# A minibinder against a Pedobacter LuxR family regulator

A phenylalanine on one of the target's helices lay between the two helices of the starting binder, touched by both. The target was a LuxR family two-component transcriptional regulator from Pedobacter, possibly a single domain of it, and the binder had 66 residues. All structures and binding effects described here were computational predictions, not measurements.

Target sequence: MRIPHSLTVLIVEDQKLVRDGIRLILAESDFNNILVASNSEEALSIIERNDQIGIIVTDILMPGTDGIELSKAIIRLRPNMKIVVLSMLDDEQQIARSFAAGVKGFLLKTLNPEELIYCLHHVYLGGTYLHADLAMKFFYRIHPAATAGVDPVEISEREADVLALIAQGFTSTEISDKLFLSKRTIEGYRKTLMSKTGSKNTAGLIHYATANYLIRKPD

Starting binder: MPKRKLTPRERRILEYRVMTVIIRYARAVYLLESASGEERARLEREIAENRREFAALKEIDRASRQ

Folding the sequences together gives this model.
């Protein structure tokens, strides 16, 4: 993936050491054009003068202005601007506020070079990004009550056997021969699998099963 | 429910799906606090969809661990 030579990254950070660190990390990447601002007022002035800015990396905590509030102001001026915020804290509320404001990336200020560069590429391509350790931390921490009353699709061992052969492209007749079951029984399994997954045809069934890791590998 | 280790590629896909669900859920819950009418109903449906996806991801992760 290539970043256009005309693309400029604006770094908004009041601490020189952090600004210099980000600049050094990006020097090893496709992000060759870098502007810096030490506060929100300077950032907005630079944005107004520079149409080539395509990504903004901003600290959340800055003197005078919350970086999330700066992000809202920027998006009002440039609705398609890609903004990545940096945070010292793994605060769930700040994560929610950021993405609700239209921010596209949220990273901890650990400044891992590979993750920063990956995040900027991903966000440039239209994606959203959350610091990987935070995403997995919250995934493991979320209480079962938040998922209460919602169970994943459960399929029997025999349904899994049939599904695996369907995914390999075998007909009901071929599956019946392979599993030593009647064709009528195989058609019953197909109907049950489609009902359980909400699928209307074999293609939809395979799509659902692949996306949900229900298809077994051959031994 | 097949139980097996995920390949490195499958693990990255799982992590990406987790990331997406967490972002969508957090944003929707935050916006719900001030939403009403049809917007509230839309956010409630989004939250329900994310809860279902989250449950599916939890099961995949659990099944992939010995």
């Amino acid at each position: 993936m290539r970043i256009p030579h005309s693309l400029t990254v604006l770094i908004v950070e009041d601490q020189k050491l952090v600004r210099d660190g980000i600049r050094l990390i990006l020097a090893e990447s496709d992000f060759n054009n870098i502007l810096v601002a030490s506060n929100s007022e300077e950032a907005l002035s630079i944005i107004e003068r520079n149409d080539q800015i395509g990504i903004i990396v901003t600290d959340i905590l800055m003197p005078g202005t919350d970086g999330i509030e700066l992000s809202k102001a920027i998006i009002r001026l440039r609705p398609n601007m890609k903004i990545v915020v940096l945070s010292m804290l793994d605060d769930e509320q700040q994560i929610a506020r950021s993405f609700a404001a239209g921010v596209k990336g949220f990273l901890l200020k650990t400044l891992n070079p590979e993750e920063l560069i990956y995040c900027l590429h991903h966000v440039y391509l239209g994606g959203t990004y959350l610091h990987a350790d935070l995403a997995m931390k919250f995934f493991y921490r979320i209480h079962p009550a938040a998922t209460a009353g919602v169970d994943p699709v459960e399929i029997s061992e025999r349904e899994a056997d049939v599904l695996a052969l369907i995914a390999q492209g075998f007909t009901s007749t071929e599956i019946s021969d392979k599993l030593f079951l009647s064709k009528r029984t195989i058609e019953g399994y197909r109907k049950t699998l489609m009902s359980k997954t909400g699928s209307k045809n074999t293609a939809g069934l395979i799509h659902y099963a692949t996306a949900n890791y229900l298809i077994r590998k051959p031994d | 429910m097949p139980k097996r280790k995920l390949t490195p590629r499958e693990r990255r896909i799982l992590e990406y799906r987790v990331m997406t669900v967490i972002i969508r859920y957090a944003r929707a819950v935050y916006l719900l606090e001030s939403a009403s009418g049809e917007e509230r109903a839309r956010l409630e449906r989004e939250i329900a969809e994310n809860r279902r996806e989250f449950a599916a991801l939890k099961e995949i992760d659990r099944a992939s661990r010995q």

That phenylalanine was target F139. The binder's first helix also ran across the target's T128–L130 loop and the helical surface around A96, while its second reached target Y140 and the loop beyond. Each mutant was made from the running best and compared with it.

## 1. F54L

My read on F54L was a large predicted gain in affinity. On the binder's second helix, F54 had rested against target F139, I142 and T147. Leucine kept F139 and I142 but no longer reached T147. The smaller side chain may have fitted more easily beside F139, since extra contact could not explain the gain. This mutant became the running best.

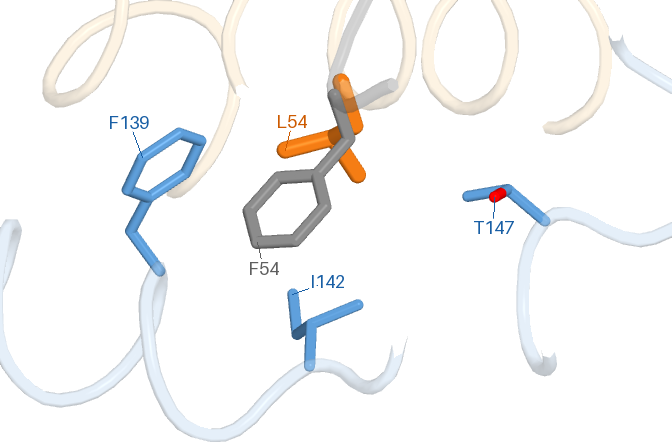
F54L beside target F139, I142 and T147, with the old side chain gray, the new one orange and target residues blue. Here and below, any dashes link polar atoms that lie close in one sampled model; the description keeps to bonds found in a majority of the models.

## 2. E10V/R52M/D61F

With E10V/R52M/D61F introduced, predicted affinity fell sharply, and the mutant was dropped. The binder could not be placed reliably, so its new contacts were unknown. Binder E10 had lain against target Y213, R52 against V150, and D61 against F139 and Y140. Phenylalanine could not supply D61's hydrogen bond to Y140, a plausible cost, although all three changes replaced charged residues with hydrophobic ones.

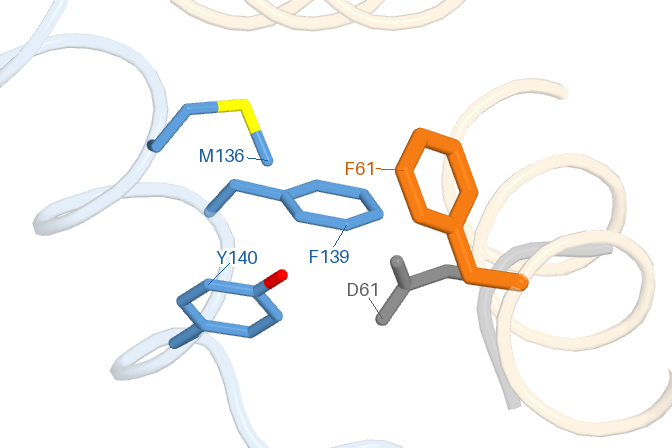
D61F laid onto the earlier pose, near target M136, F139 and Y140.

## 3. V18G/R52L/L54R/A56D

Here V18G/R52L/L54R/A56D greatly lowered predicted binding, again leaving no trustworthy pose. Binder V18 had covered target M136 and F139, and L54 had covered F139 and I142. Glycine removes a side chain and tends to weaken helices, while arginine brings charge to a greasy patch, so either could have disrupted the packing around F139. Losing R52's contact with target V150, or adding aspartate near target N212, might also have contributed. None of the changes was kept.

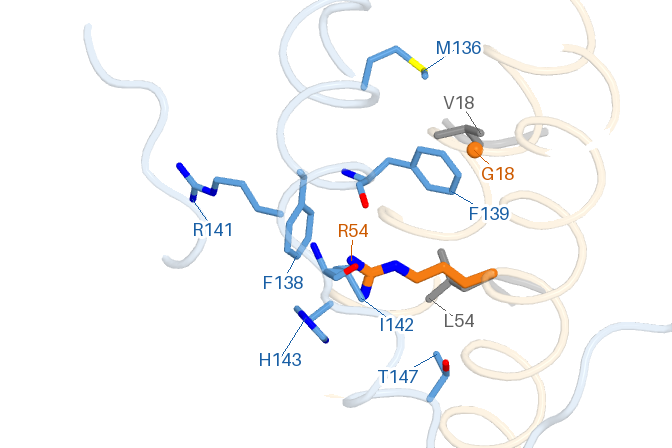
L54R and V18G laid onto the earlier pose, around target M136, F138, F139 and I142.

## 4. L14F/E15K/M19Q/E44Q

With L14F/E15K/M19Q/E44Q, the binder was expected to bind more tightly. On the first helix, L14 had only grazed target Y213, whereas F14 settled against F139. Q19 retained methionine's packing on target Y129 and L130, lost A135, and added a hydrogen bond to the L130 backbone. Binder K15 made no lasting contact, and Q44 only brushed target Y213 and L214.

The pose also shifted. Binder V29, L32 and R40 picked up target Y213, while L6, Y16 and R17 lost their contacts. The new aromatic packing and hydrogen bond were plausible contributors, but neither was isolated. All four changes were carried forward.

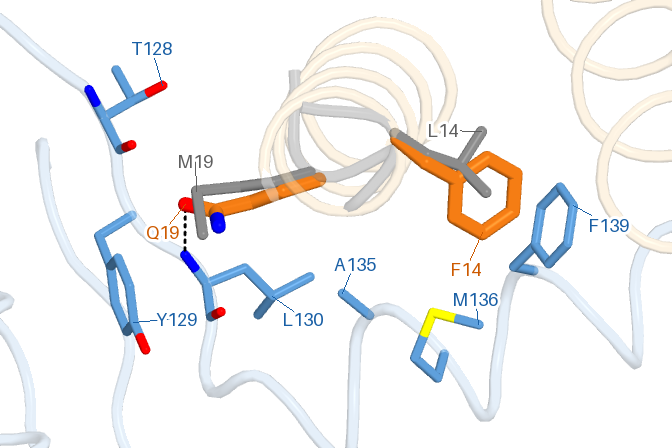
M19Q and L14F near target Y129, L130 and F139, with the old binder laid onto the new pose.

## 5. R40F/A48M/K58V

Against the target, the R40F/A48M/K58V form was predicted to perform far worse than the running best, and was discarded. Binder K58 had hydrogen-bonded to the backbone of target F139 and I142; valine still touched F139 but could make neither bond. F40 removed a like-charge pairing with target R216 but gave up a bond to the Y213 backbone. M48 extended alanine's contact with target P152 to N212 and Y213. The added nonpolar packing apparently did not repay the lost backbone bonds.

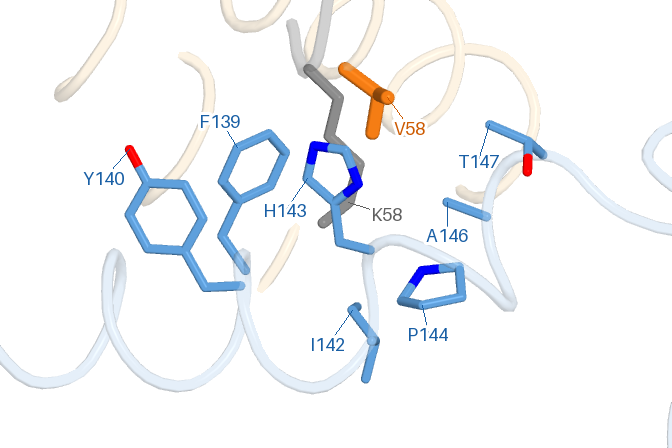
K58V beside target F139, I142, H143 and P144.

## 6. T20Q/V21A/A26L

The T20Q/V21A/A26L form gripped the target more tightly in the prediction. Binder T20 had made no stable contact, but the longer glutamine hydrogen-bonded to target T128, including its backbone. Further along the first helix, A26 had touched only target A96, while leucine also reached E92 and I95. Position 21 stayed clear of the target. Either extension could have helped, and together the changes outweighed the loss of binder R40's bond to target Y213. This became the running best.

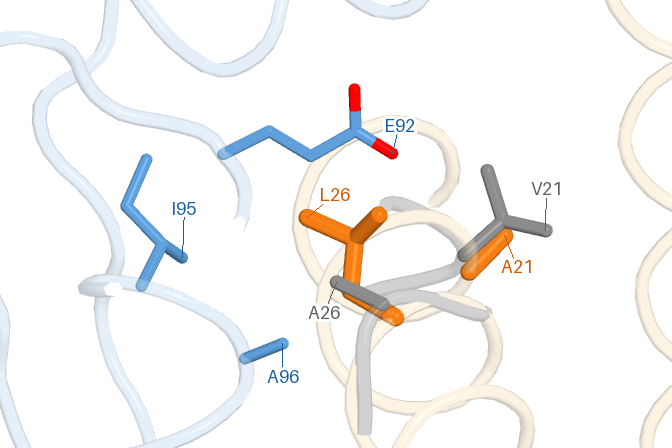
A26L and V21A, with target E92, I95 and A96.

## 7. Q19E/S36Q/A55Y

For Q19E/S36Q/A55Y, my read was a probable loss in predicted affinity, so the running best stood. Binder E19 still bonded to the target's L130 backbone but lost the A135 contact that Q19 had by then acquired. A negative charge may have been costly among these largely nonpolar neighbours. In the binder's loop, Q36 lost serine's faint contact with target E157. Y55 packed against target P144 and A148, more than alanine had managed, without rescuing the mutant.

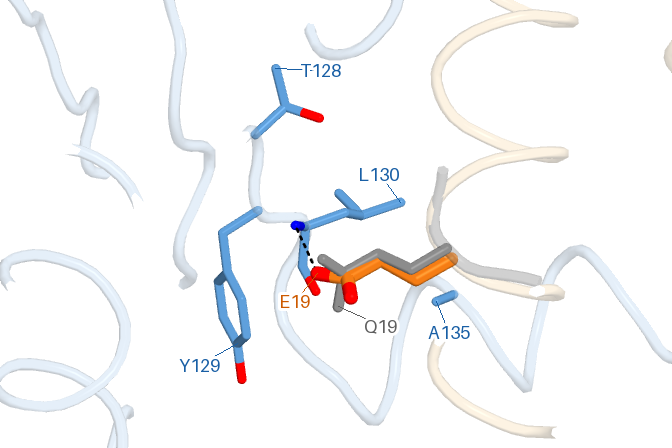
Q19E beside target T128, Y129, L130 and A135.

## 8. F14H/Y30N/E33Q

Once F14H/Y30N/E33Q was introduced, computed affinity fell, and the changes were set aside. Binder H14 still met target F139, but with a smaller, more polar ring. N30 kept tyrosine's contacts with target A96 and A100 but lost R97. Q33 reduced a salt bridge with target K217 to a hydrogen bond. Each change could have weakened an existing interaction, and their shares could not be separated.

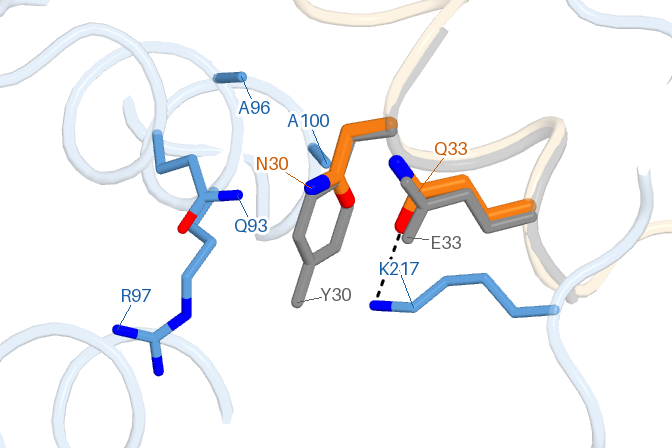
Y30N and E33Q near target A96, R97, A100 and K217.

## 9. Q19M/Q20S/Y30R

Here Q19M/Q20S/Y30R lowered modelled binding and was not kept. Binder M19 stayed against target Y129 and L130 but lost the backbone bond, and the short S20 no longer reached T128. R30 preserved tyrosine's packing partners while putting a positive charge beside target R97. Both the loss of polar anchors on the loop and charge repulsion were reasonable explanations.

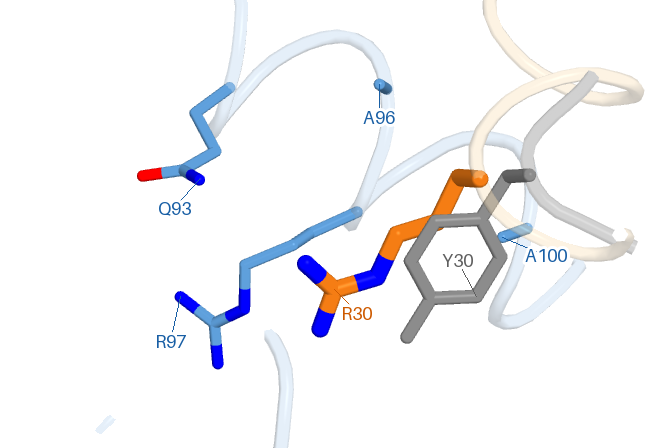
Y30R beside target Q93, A96, R97 and A100.

## 10. Y16F/Y30F/R52Y

With Y16F/Y30F/R52Y, the binder was expected to bind about as tightly as before. Like the tyrosines they replaced, binder F16 lay on target H122 and F30 on A96, R97 and A100, suggesting that the hydroxyls were dispensable. Y52 abandoned arginine's salt bridge with target D151 at no evident net cost. The running best stayed.

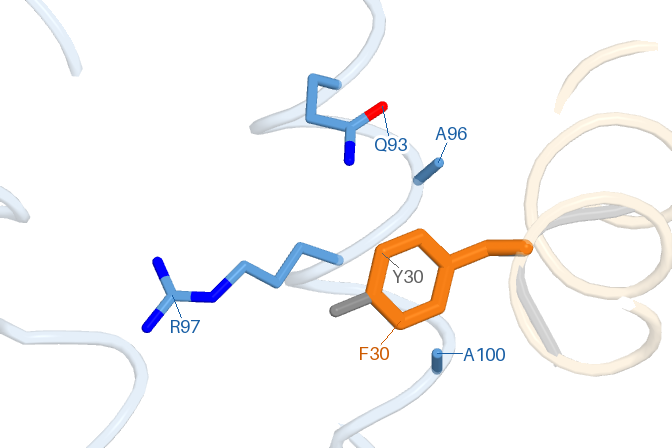
Y30F near target A96, R97 and A100, with the old binder laid onto the new pose.

## 11. I22D

The I22D form was predicted to perform worse against the target than the running best, and was dropped. On the first helix, I22 had packed against target L130 and F138; aspartate kept only F138. This single change showed that the position mattered, probably because isoleucine covered hydrophobic surface that offered a carboxylate no charged partner.

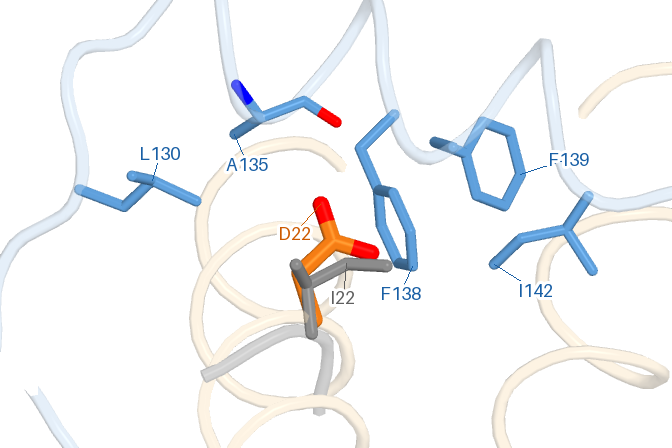
I22D among target L130, A135, F138, F139 and I142.

## 12. F14R/Q19S/K58Q/R65M

The F14R/Q19S/K58Q/R65M form was modelled to grip the target less tightly and went no further. Binder R14 merely skimmed target F139, where phenylalanine had packed. S19 lost the bond to the target's L130 backbone, and M65 lost arginine's bond to target Y140. Q58 preserved lysine's backbone bonds to target F139 and I142, making it the least obvious cause.

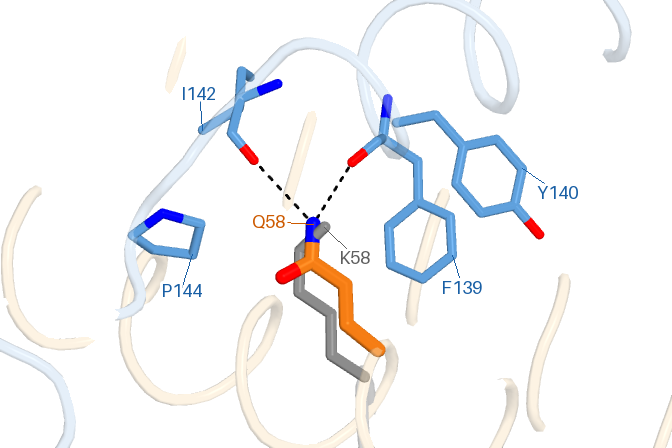
K58Q beside target F139, Y140, I142 and P144.

## 13. K58Q

My read on K58Q alone was probably no real difference in predicted affinity, so lysine stayed. Glutamine still packed on target F139 and bonded to the I142 backbone, though it lost the F139 bond and P144 contact. A long hydrogen-bond donor therefore seemed sufficient without a positive charge, and the previous mutant's loss probably came from its other changes.

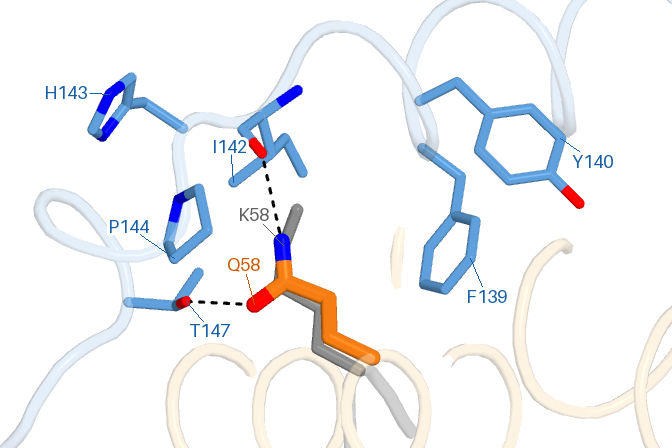
K58Q near target F139, I142, H143 and P144.

## 14. Y30H/L57I/R65M

With Y30H/L57I/R65M introduced, predicted affinity declined, and the mutant was rejected. Binder H30 kept target A96, R97 and A100, and I57 kept F139, although binder D61 slipped off F139. M65 again gave up the bond to target Y140. R65M had now appeared in two losing mutants, but never alone, and histidine's polarity or isoleucine's different branching could also have mattered.

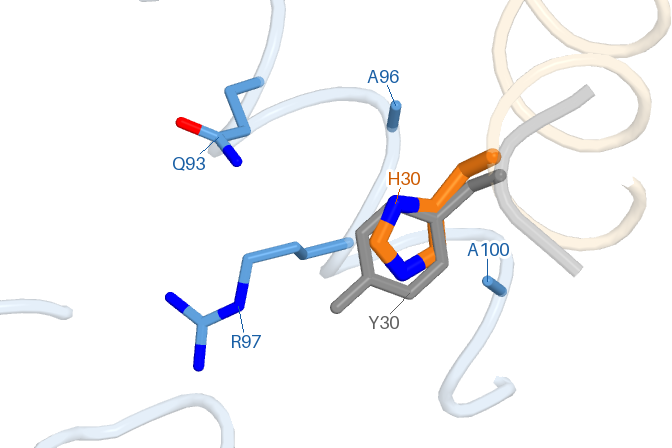
Y30H beside target Q93, A96, R97 and A100.

## 15. G37H/R52H/A55M

Here G37H/R52H/A55M kept predicted binding roughly steady and was not adopted. Like glycine, binder H37 only grazed target E157. H52 lost the salt bridge with target D151, while M55 gained packing on P144. Unless these effects cancelled, this edge of the interface contributed little, consistent with the mutant carrying R52Y.

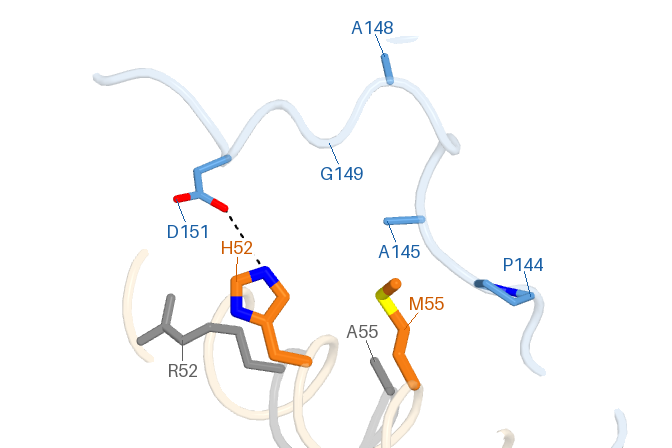
A55M and R52H near target P144, A148, G149 and D151.

## 16. R11W

With R11W, the binder was expected to bind about as tightly, leaving the running best unchanged. Binder R11 had no persistent target contact, and tryptophan only brushed target M136 and Y140. The large ring apparently sat too far out to bury useful surface.

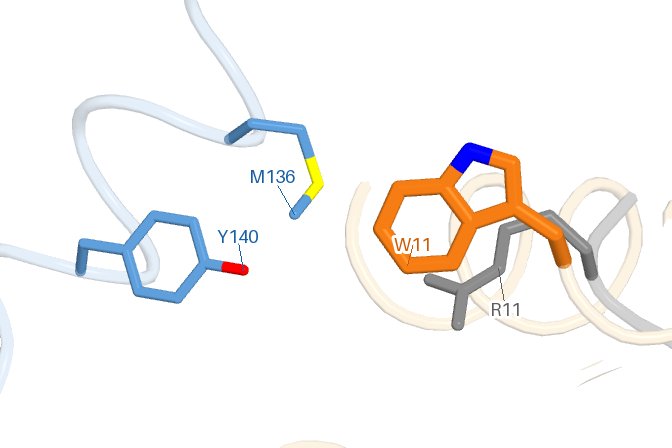
R11W near target M136 and Y140.

## What the target wanted

The overall best was the sixth mutant, combining F54L, L14F/E15K/M19Q/E44Q and T20Q/V21A/A26L. Its interface was modelled with confidence, and its predicted binding was far better than that of the starting design.

Final binder: MPKRKLTPRERRIFKYRVQQAIIRYLRAVYLLESASGEERARLQREIAENRRELAALKEIDRASRQ

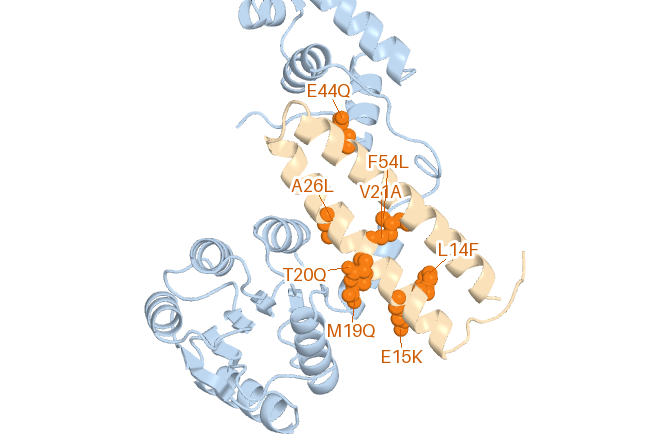
The final complex, with the target pale blue, the binder pale orange and side chains that differ from the start as orange spheres.

The predictions favored a hydrophobic collar around target F139, formed by binder F14, V18, L54 and L57, with leucine preferred to phenylalanine at 54. They also favored nonpolar cover along the first helix: binder I22 on target L130 and F138, I23 on F99 and the adjacent loop, L26 on I95 and A96, and tyrosine or phenylalanine at 30. Binder Y25, V29, L32 and I47 enclosed target Y213, though none was varied.

Around this packing, the favored designs had neutral glutamines at binder 19 and 20 bonding to target L130 and T128, and lysine or glutamine at 58 reaching the I142 backbone. Binder D61 and R65 held target Y140, and E33 paired with K217. Most of these preferences came from combined changes and remained inferences.

The predictions argued most directly against aspartate at binder 22, and more tentatively against charge at 14, 19 or 54, arginine facing target R97, and swapping the hydrogen-bonding residues at 58, 61 or 65 for hydrophobic ones. Extra bulk at binder 11, 37 or 55 brought no predicted benefit, and the salt bridge from 52 appeared optional.